Scientist: An isoleucine stands out from a helix at this site, with acidic residues a turn away and a sheet alongside. The target is a type II toxin-antitoxin system RelE/ParE family toxin from Pseudomonadota, and the binder is a nanobody.

The target sequence is: MIFIETPIFTEDVKELLSDEEYAEFQEYLADNPLAGDVIQQTGGLRKVRWSFQGKGKRGSVRIIYYYVTPASQIRLLLIYKKVFKMI

The starting nanobody, numbered sequentially rather than by an antibody scheme, is: QLQLVESGGGLVQAGGSLRLSCTASGSSNAMGWFRQGPGKEREFVAVISTSRGSTYYVDSVKGRFTISRDNAKNTLYLQMNSLKSEDTAVYYCAAAVFEDDDLNIYWGKGTRVTVSS

Predicted starting complex, target first:
Amino acid sequence: MIFIETPIFTEDVKELLSDEEYAEFQEYLADNPLAGDVIQQTGGLRKVRWSFQGKGKRGSVRIIYYYVTPASQIRLLLIYKKVFKMI
Amino acid sequence: QLQLVESGGGLVQAGGSLRLSCTASGSSNAMGWFRQGPGKEREFVAVISTSRGSTYYVDSVKGRFTISRDNAKNTLYLQMNSLKSEDTAVYYCAAAVFEDDDLNIYWGKGTRVTVSS
């Protein structure tokens, strides 16, 4: 499985995930390339939630990606962190 | 509701250029362009981050199309150069808004681009 990052994703992933957390996500998505829900009317964009726990802190990110089947490529477009409600 | 209004589509000869515009009624986290050719599914074309200005393009338009944004006017642009007949499509402006538990995509009504051979 080949991962291709957009510049947008590359900049944001550095702020949101540790190297270890990102490696775990890549392993998960490589084994489950269809895990994300298809975003309708986008020609195959998918969104996936990835939950993680690092250093005793729970977190979650959402990733927008393509899966390019004949090339066995995952193209990582966007990543953002879920905002936890504090009330 | 976030509303998006595209303009700038039309008929152009192959090798020509067009500039599409999209005015947004509110803020978003990323904006982009999609297109839908005759008898095809809508496909991704380009995206720009509203905070960082970073861009990404599908391979078929890379080097020919340029996405940009005027923050003061809340307006997204797509400069399309070296147009090919394969670029004929309805072009849709899209905006991604990151909310609590979800990503919402808002769509414009589209603007038609026809590239004659």

How do they meet?

Colleague: That isoleucine, target Ile8, lies against the nanobody's CDR2 region. CDR3 reaches target Lys47, Ile64 and Tyr80, while framework side chains cover target Thr42, Leu45 and Leu77. All structures and binding outcomes here are computed, and none comes from a measurement.

Scientist: What does D102T do in CDR3?

Colleague: It ranks about level with the start, which remains the current lead. Binder Asp102 forms a salt bridge with target Lys47, whereas threonine only grazes Lys47 and Tyr80. That charge pair appears dispensable.

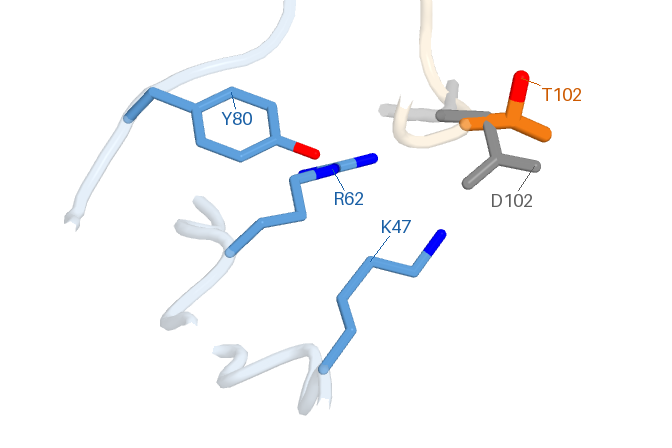
D102T is shown with the old side chain in gray, the new one in orange, and target Lys47, Arg62 and Tyr80 in blue. Each close-up shows one of several predicted models, with close polar atoms joined by dashes; a bond that most other predictions lack is treated as absent in the text.

Scientist: And S49T, in CDR2?

Colleague: Predicted affinity is essentially unchanged, so the swap is not kept. Serine and threonine both rest against target Ile8. Binder Arg52 gains a salt bridge to target Glu11, without evident benefit.

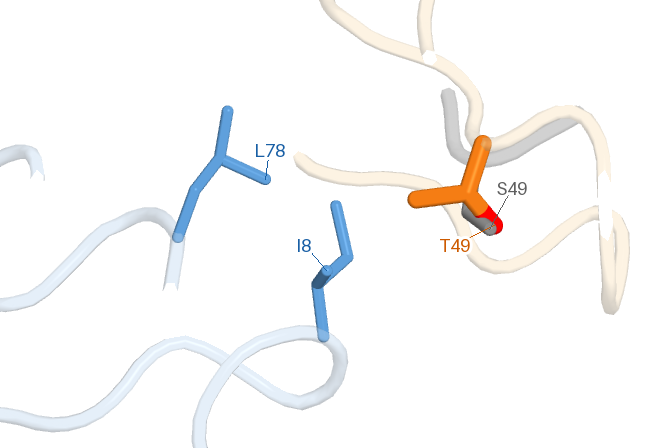
S49T is shown beside target Ile8 and Leu78.

Scientist: What about D101W, in CDR3?

Colleague: It ranks about the same and is set aside. Binder Asp101's backbone hydrogen bond to target Arg49 gives way to tryptophan lying against target Lys82, and binder Asp102 gains a backbone hydrogen bond to target Tyr80. The gains may simply offset the loss.

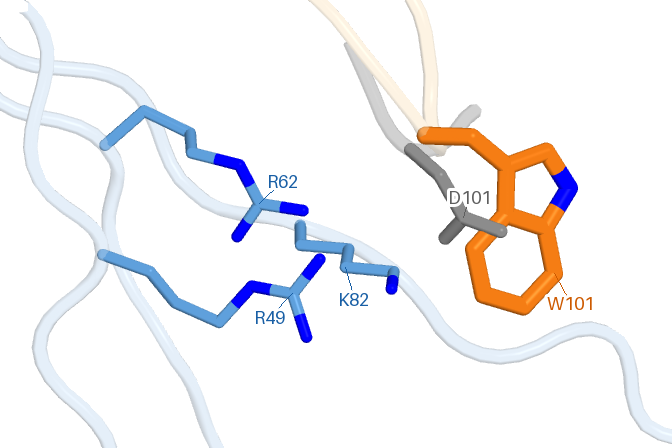
D101W is shown with target Arg49, Arg62 and Lys82.

Scientist: How does A30Y fare in CDR1?

Colleague: It is predicted to stabilize the complex and becomes the current lead. Alanine scarcely reaches target Leu78, but tyrosine lies against both Leu78 and Ile8 and hydrogen-bonds to Asp12. The ring plausibly fills space between helix and sheet. Elsewhere, binder Arg52 pairs with target Glu11, binder Asp101 meets target Lys82, and binder Asp102 hydrogen-bonds to target Tyr80.

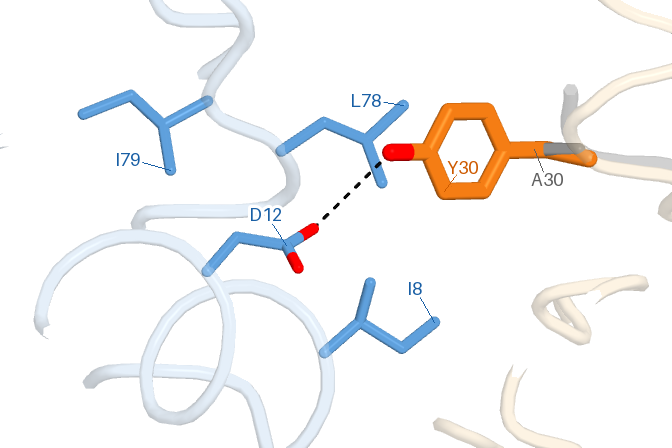
A30Y is shown with target Ile8, Asp12, Leu78 and Ile79.

Scientist: With Tyr30 in place, what comes of S49K, F98I and D100G together?

Colleague: This variant ranks better, and all three swaps join the current lead. Binder Lys49 lies along target Ile8, which serine only brushes in the previous lead, and forms a salt bridge with Asp12. Lysine's long hydrocarbon stem and positive tip suit that pair.

In CDR3, Ile98 keeps phenylalanine's contact with target Tyr80 and adds Lys82 and Val83. Gly100 replaces an aspartate that by now has no consistent partner, and its backbone hydrogen-bonds to that of target Val83. Binder Arg52, Asp101 and Asp102 lose their respective links to target Glu15, Lys82 and Arg62. Because the swaps arrive together, none can take the credit alone.

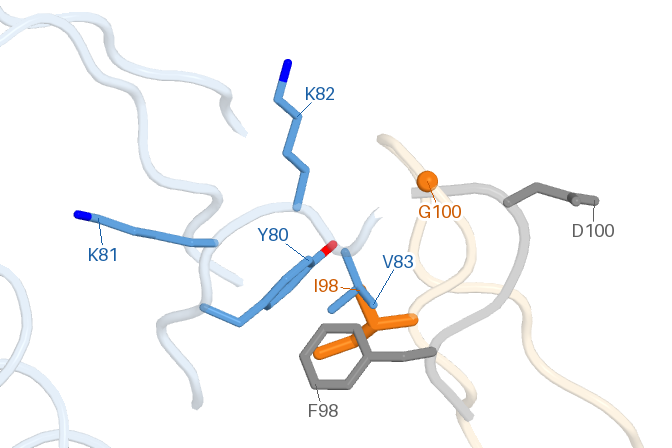
F98I and D100G are shown with target Tyr80, Lys81, Lys82 and Val83.

Scientist: What does D102N do to that design?

Colleague: The ranking hardly moves, and aspartate stays. Asparagine has a similar shape but no charge, so the salt bridge to target Lys47 goes, while binder Asp101 gains a backbone hydrogen bond to that lysine. Again a small polar residue seems sufficient.

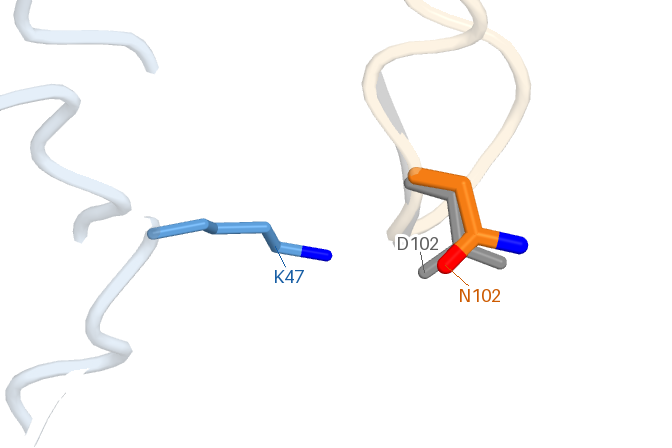
D102N is shown beside target Lys47.

Scientist: How about Y30V, R52K and D101Y, one in each CDR?

Colleague: They are expected to reduce affinity sharply and are dropped. Binder Val30 still meets target Leu78. Binder Arg52 hydrogen-bonds to the backbone of target Ile8 and bridges to Glu11 and Asp12, but lysine merely skims Glu11. Binder Tyr101 trades the current lead's salt bridge to target Arg62 for packing and a backbone hydrogen bond with Lys82.

Although binder Val47 gains contact with target Ile8, binder Phe44 and Tyr56 leave target Leu77, and Tyr56 loses its hydrogen bond to target Tyr66. The cost may be spread across the interface.

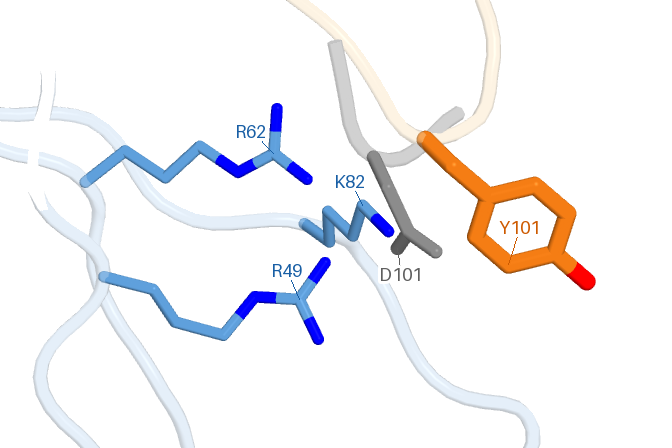
D101Y is shown with target Arg49, Arg62 and Lys82.

Scientist: And R52L with I98L and G100R?

Colleague: That variant ranks about even with the current lead, which stays. Binder Leu52 gives up arginine's polar links to the helix, and Leu98 keeps target Tyr80 and Val83 but loses Lys82. Binder Arg100 loses the backbone bond to Val83 and sits near the like charge of target Lys85.

Binder Asp101 and Leu103 also let go of target Arg62 and Ile64, respectively, while binder Asp102 gains contacts with target Lys47 and Tyr80. The contacts don't explain why so many losses cost so little.

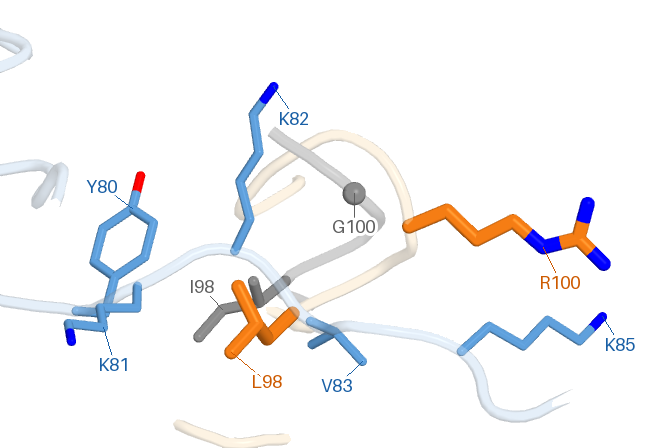
I98L and G100R are shown with target Tyr80, Lys82, Val83 and Lys85.

Scientist: What happens with V47L, just before CDR2, plus R52K and D102V?

Colleague: The combination is predicted to destabilize the complex and is not kept. Binder Leu47 reaches target Ile8 and Leu78, where valine only brushes Ile8. Binder Lys52 pairs with target Asp12 and Glu15 but lacks arginine's bonds to Glu11 and the Ile8 backbone, and Val102 cannot pair with target Lys47. Binder Phe44 and Tyr56 again leave target Leu77, so added packing in one place may come at the expense of another.

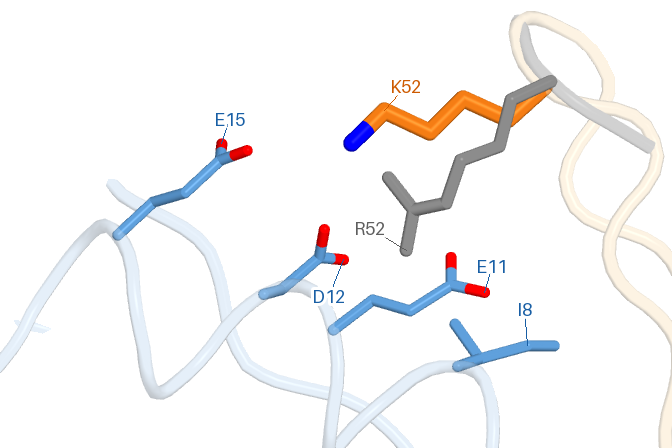
R52K is shown with target Ile8, Glu11, Asp12 and Glu15.

Scientist: What about L103Y alone, in CDR3?

Colleague: It ranks worse, so leucine stays. Binder Leu103 nestles against target Ile64 and Tyr80, with a backbone hydrogen bond to Tyr80. Tyrosine additionally touches target Ile39 and Leu78 but loses that bond. Binder Phe44 and Tyr56 lose target Leu77, and Tyr56's bond to target Tyr66 goes too. The larger ring may shift how the nanobody sits on the sheet.

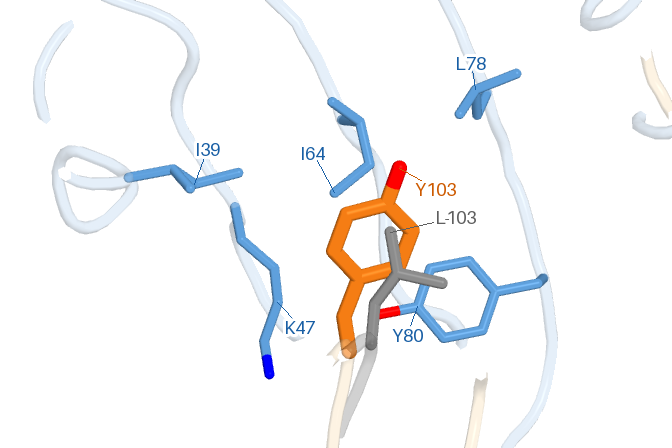
L103Y is shown with target Ile39, Ile64, Leu78 and Tyr80.

Scientist: How do S54P and Y56W, around the end of CDR2, fare with I98L?

Colleague: They rank far worse, and none is kept. Binder Pro54 touches target Pro7 and Ile8 but lacks the hydroxyl with which serine can bond to Glu11. Binder Trp56 keeps tyrosine's contacts with target Thr6, Pro7 and Leu77, yet only leans on Tyr66 instead of hydrogen-bonding to it. Leu98 again loses target Lys82.

Binder Val47 gains target Ile8, while binder Phe44 and Arg52 lose packing against target Leu77 and Glu11, respectively. Since I98L also appears in a level variant, suspicion falls on the other swaps, though neither is isolated.

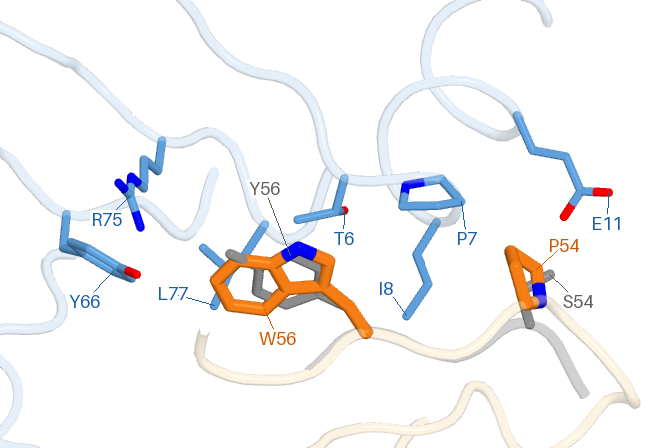
Y56W and S54P are shown with target Thr6, Pro7, Ile8, Glu11, Tyr66 and Leu77.

Scientist: What does D102Y do?

Colleague: It is expected to reduce affinity, and the current lead stands. The salt bridge to target Lys47 disappears, and the ring makes only glancing contact with Lys47 and Tyr80. Threonine and asparagine lose that bridge without penalty, so tyrosine's bulk is the likelier problem.

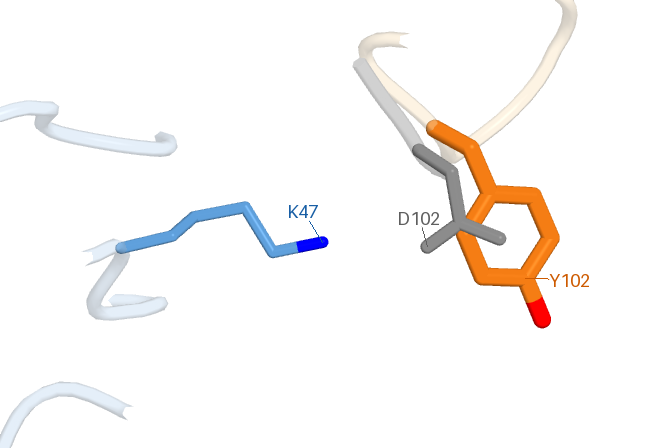
D102Y is shown beside target Lys47.

Scientist: And K49I, back in CDR2?

Colleague: This swap is predicted to destabilize the complex, so lysine remains. Isoleucine still meets target Ile8 but cannot form the salt bridge with Asp12. Binder Arg52 also loses packing against target Glu11, and binder Tyr56 its bond to target Tyr66. Together with the neutral S49T result, this suggests that lysine offers something beyond covering Ile8, probably its charge.

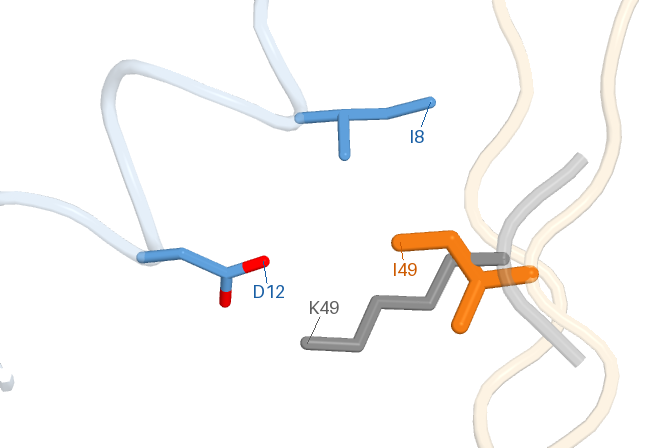
K49I is shown with target Ile8 and Asp12.

Scientist: What follows from R52Y, L103K and I105L?

Colleague: Predicted affinity falls steeply, and the variant is discarded. Binder Tyr52 replaces arginine's salt bridges to target Glu11 and Asp12 with hydrogen bonds. Binder Lys103 finds no lasting partner, abandoning target Ile64 and Tyr80, while Leu105, like isoleucine, hardly reaches target Ile39 and Thr42. Binder Phe44, Tyr56 and Asp102 lose their respective links to target Leu77, Tyr66 and Lys47. A charge at the hydrophobic position 103 is a plausible cause, but is not tested alone.

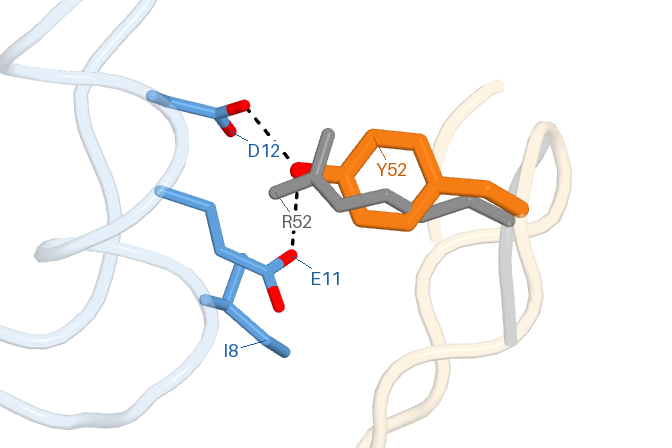
R52Y is shown with target Ile8, Glu11 and Asp12.

Scientist: How about T50V and S54T in CDR2, with D102T?

Colleague: They leave the ranking much as it is and are not adopted. Binder position 50 has no regular target contact either way. Thr54 keeps serine's contact with target Ile8 and hydrogen bond to Glu11, adding packing against Pro7 and Glu11. Thr102 gives up the bridge to target Lys47, while binder Arg52 gains one to target Glu15. Keeping a hydroxyl may be why position 54 tolerates the change.

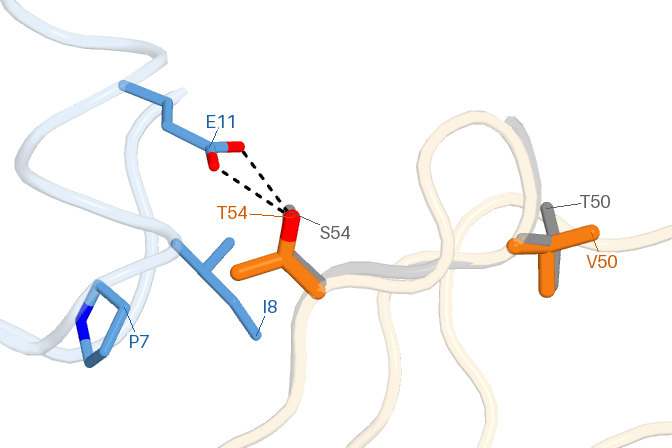
S54T and T50V are shown with target Pro7, Ile8 and Glu11.

Scientist: What about Y30M, D101H and L103W?

Colleague: That variant ranks far worse and is left behind. In the current lead, binder Tyr30 meets target Leu78, Asp101 pairs with target Arg62, and Leu103 lies against target Ile64 and Tyr80. The variant cannot be placed reliably on the target, so its contacts offer no explanation. Excess bulk at 103 would fit the L103Y result, but that is conjecture.

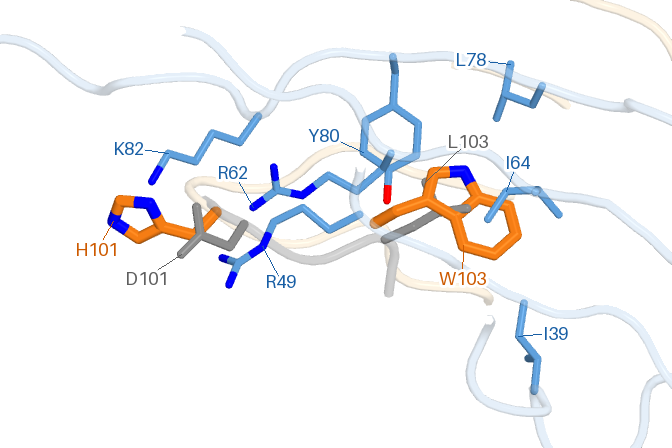
L103W and D101H are shown with target Arg62, Ile64, Tyr80 and Lys82.

Scientist: What does G100A do in CDR3?

Colleague: Expected affinity stays about the same, and glycine is retained. Alanine loses the backbone hydrogen bond to target Val83 and only skims Lys82 and Val83, while binder Asp101 gains contact with Lys82. That hydrogen bond does not seem essential.

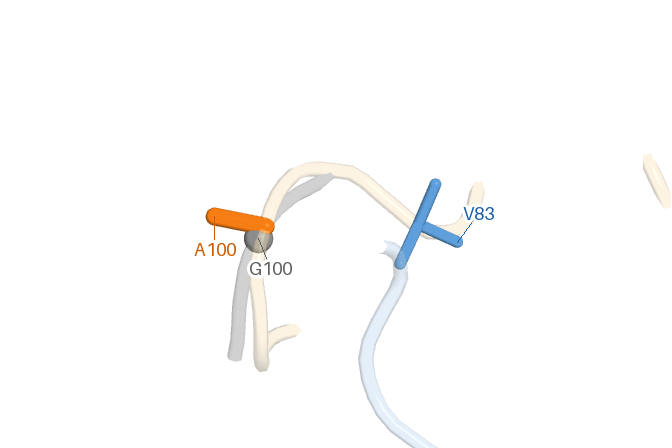
G100A is shown beside target Val83.

Scientist: And D101E, next door?

Colleague: It ranks alongside the current lead without replacing it. The longer glutamate keeps the salt bridge to target Arg62, adds one to Lys82, and lies against both. Extra charge pairs may bring little here, perhaps because water competes for them.

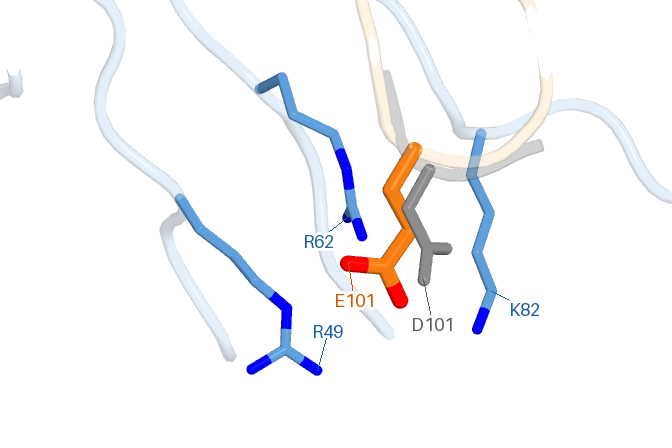
D101E is shown with target Arg49, Arg62 and Lys82.

Scientist: Which design comes out best overall?

Colleague: The one carrying A30Y, S49K, F98I and D100G. It ranks far better than the start, with moderate confidence in its predicted interface.

Its sequence is: QLQLVESGGGLVQAGGSLRLSCTASGSSNYMGWFRQGPGKEREFVAVIKTSRGSTYYVDSVKGRFTISRDNAKNTLYLQMNSLKSEDTAVYYCAAAVIEGDDLNIYWGKGTRVTVSS

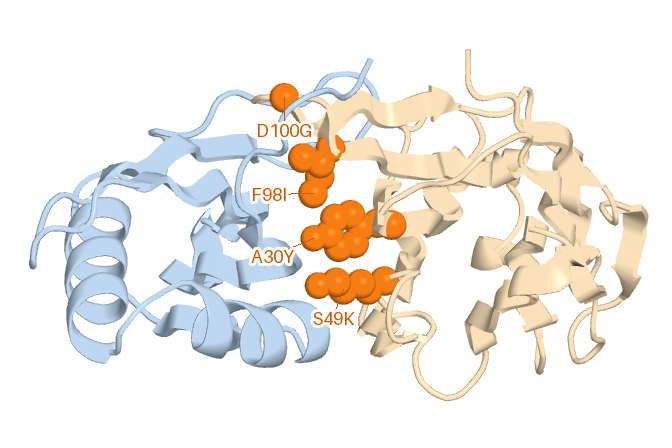
The whole final complex is shown with the target in pale blue, the binder in pale orange, and side chains that differ from the start as orange spheres.

Scientist: So what does this target want from a binder?

Colleague: Around the target's helix, the predictions favor covering Ile8 while offering positive or polar groups to Glu11 and Asp12. Binder Lys49 has direct support from a single swap, as does Tyr30 against nearby target Leu78. Binder Arg52 and a small hydroxyl residue at 54 fit the same pattern, although one variant loses the arginine without penalty.

On the sheet, they favor binder Leu103 against target Ile64 and Tyr80. Binder Phe44 and Tyr56 appear worth preserving, since their links to target Leu77 and Tyr66 often vanish in lower-ranked variants. Binder Ile98 supplies hydrophobic contact with target Tyr80 and the following loop, though its own contribution is not isolated. Positions 100 and 101 are more permissive, and 102 accepts small polar residues, charged or not.

The predictions disfavor tyrosine at binder positions 102 and 103, and isoleucine in place of Lys49. With less certainty, because the swaps come in groups, they also argue against lysine or tryptophan at 103, replacing Tyr30, and combining Pro54 with Trp56.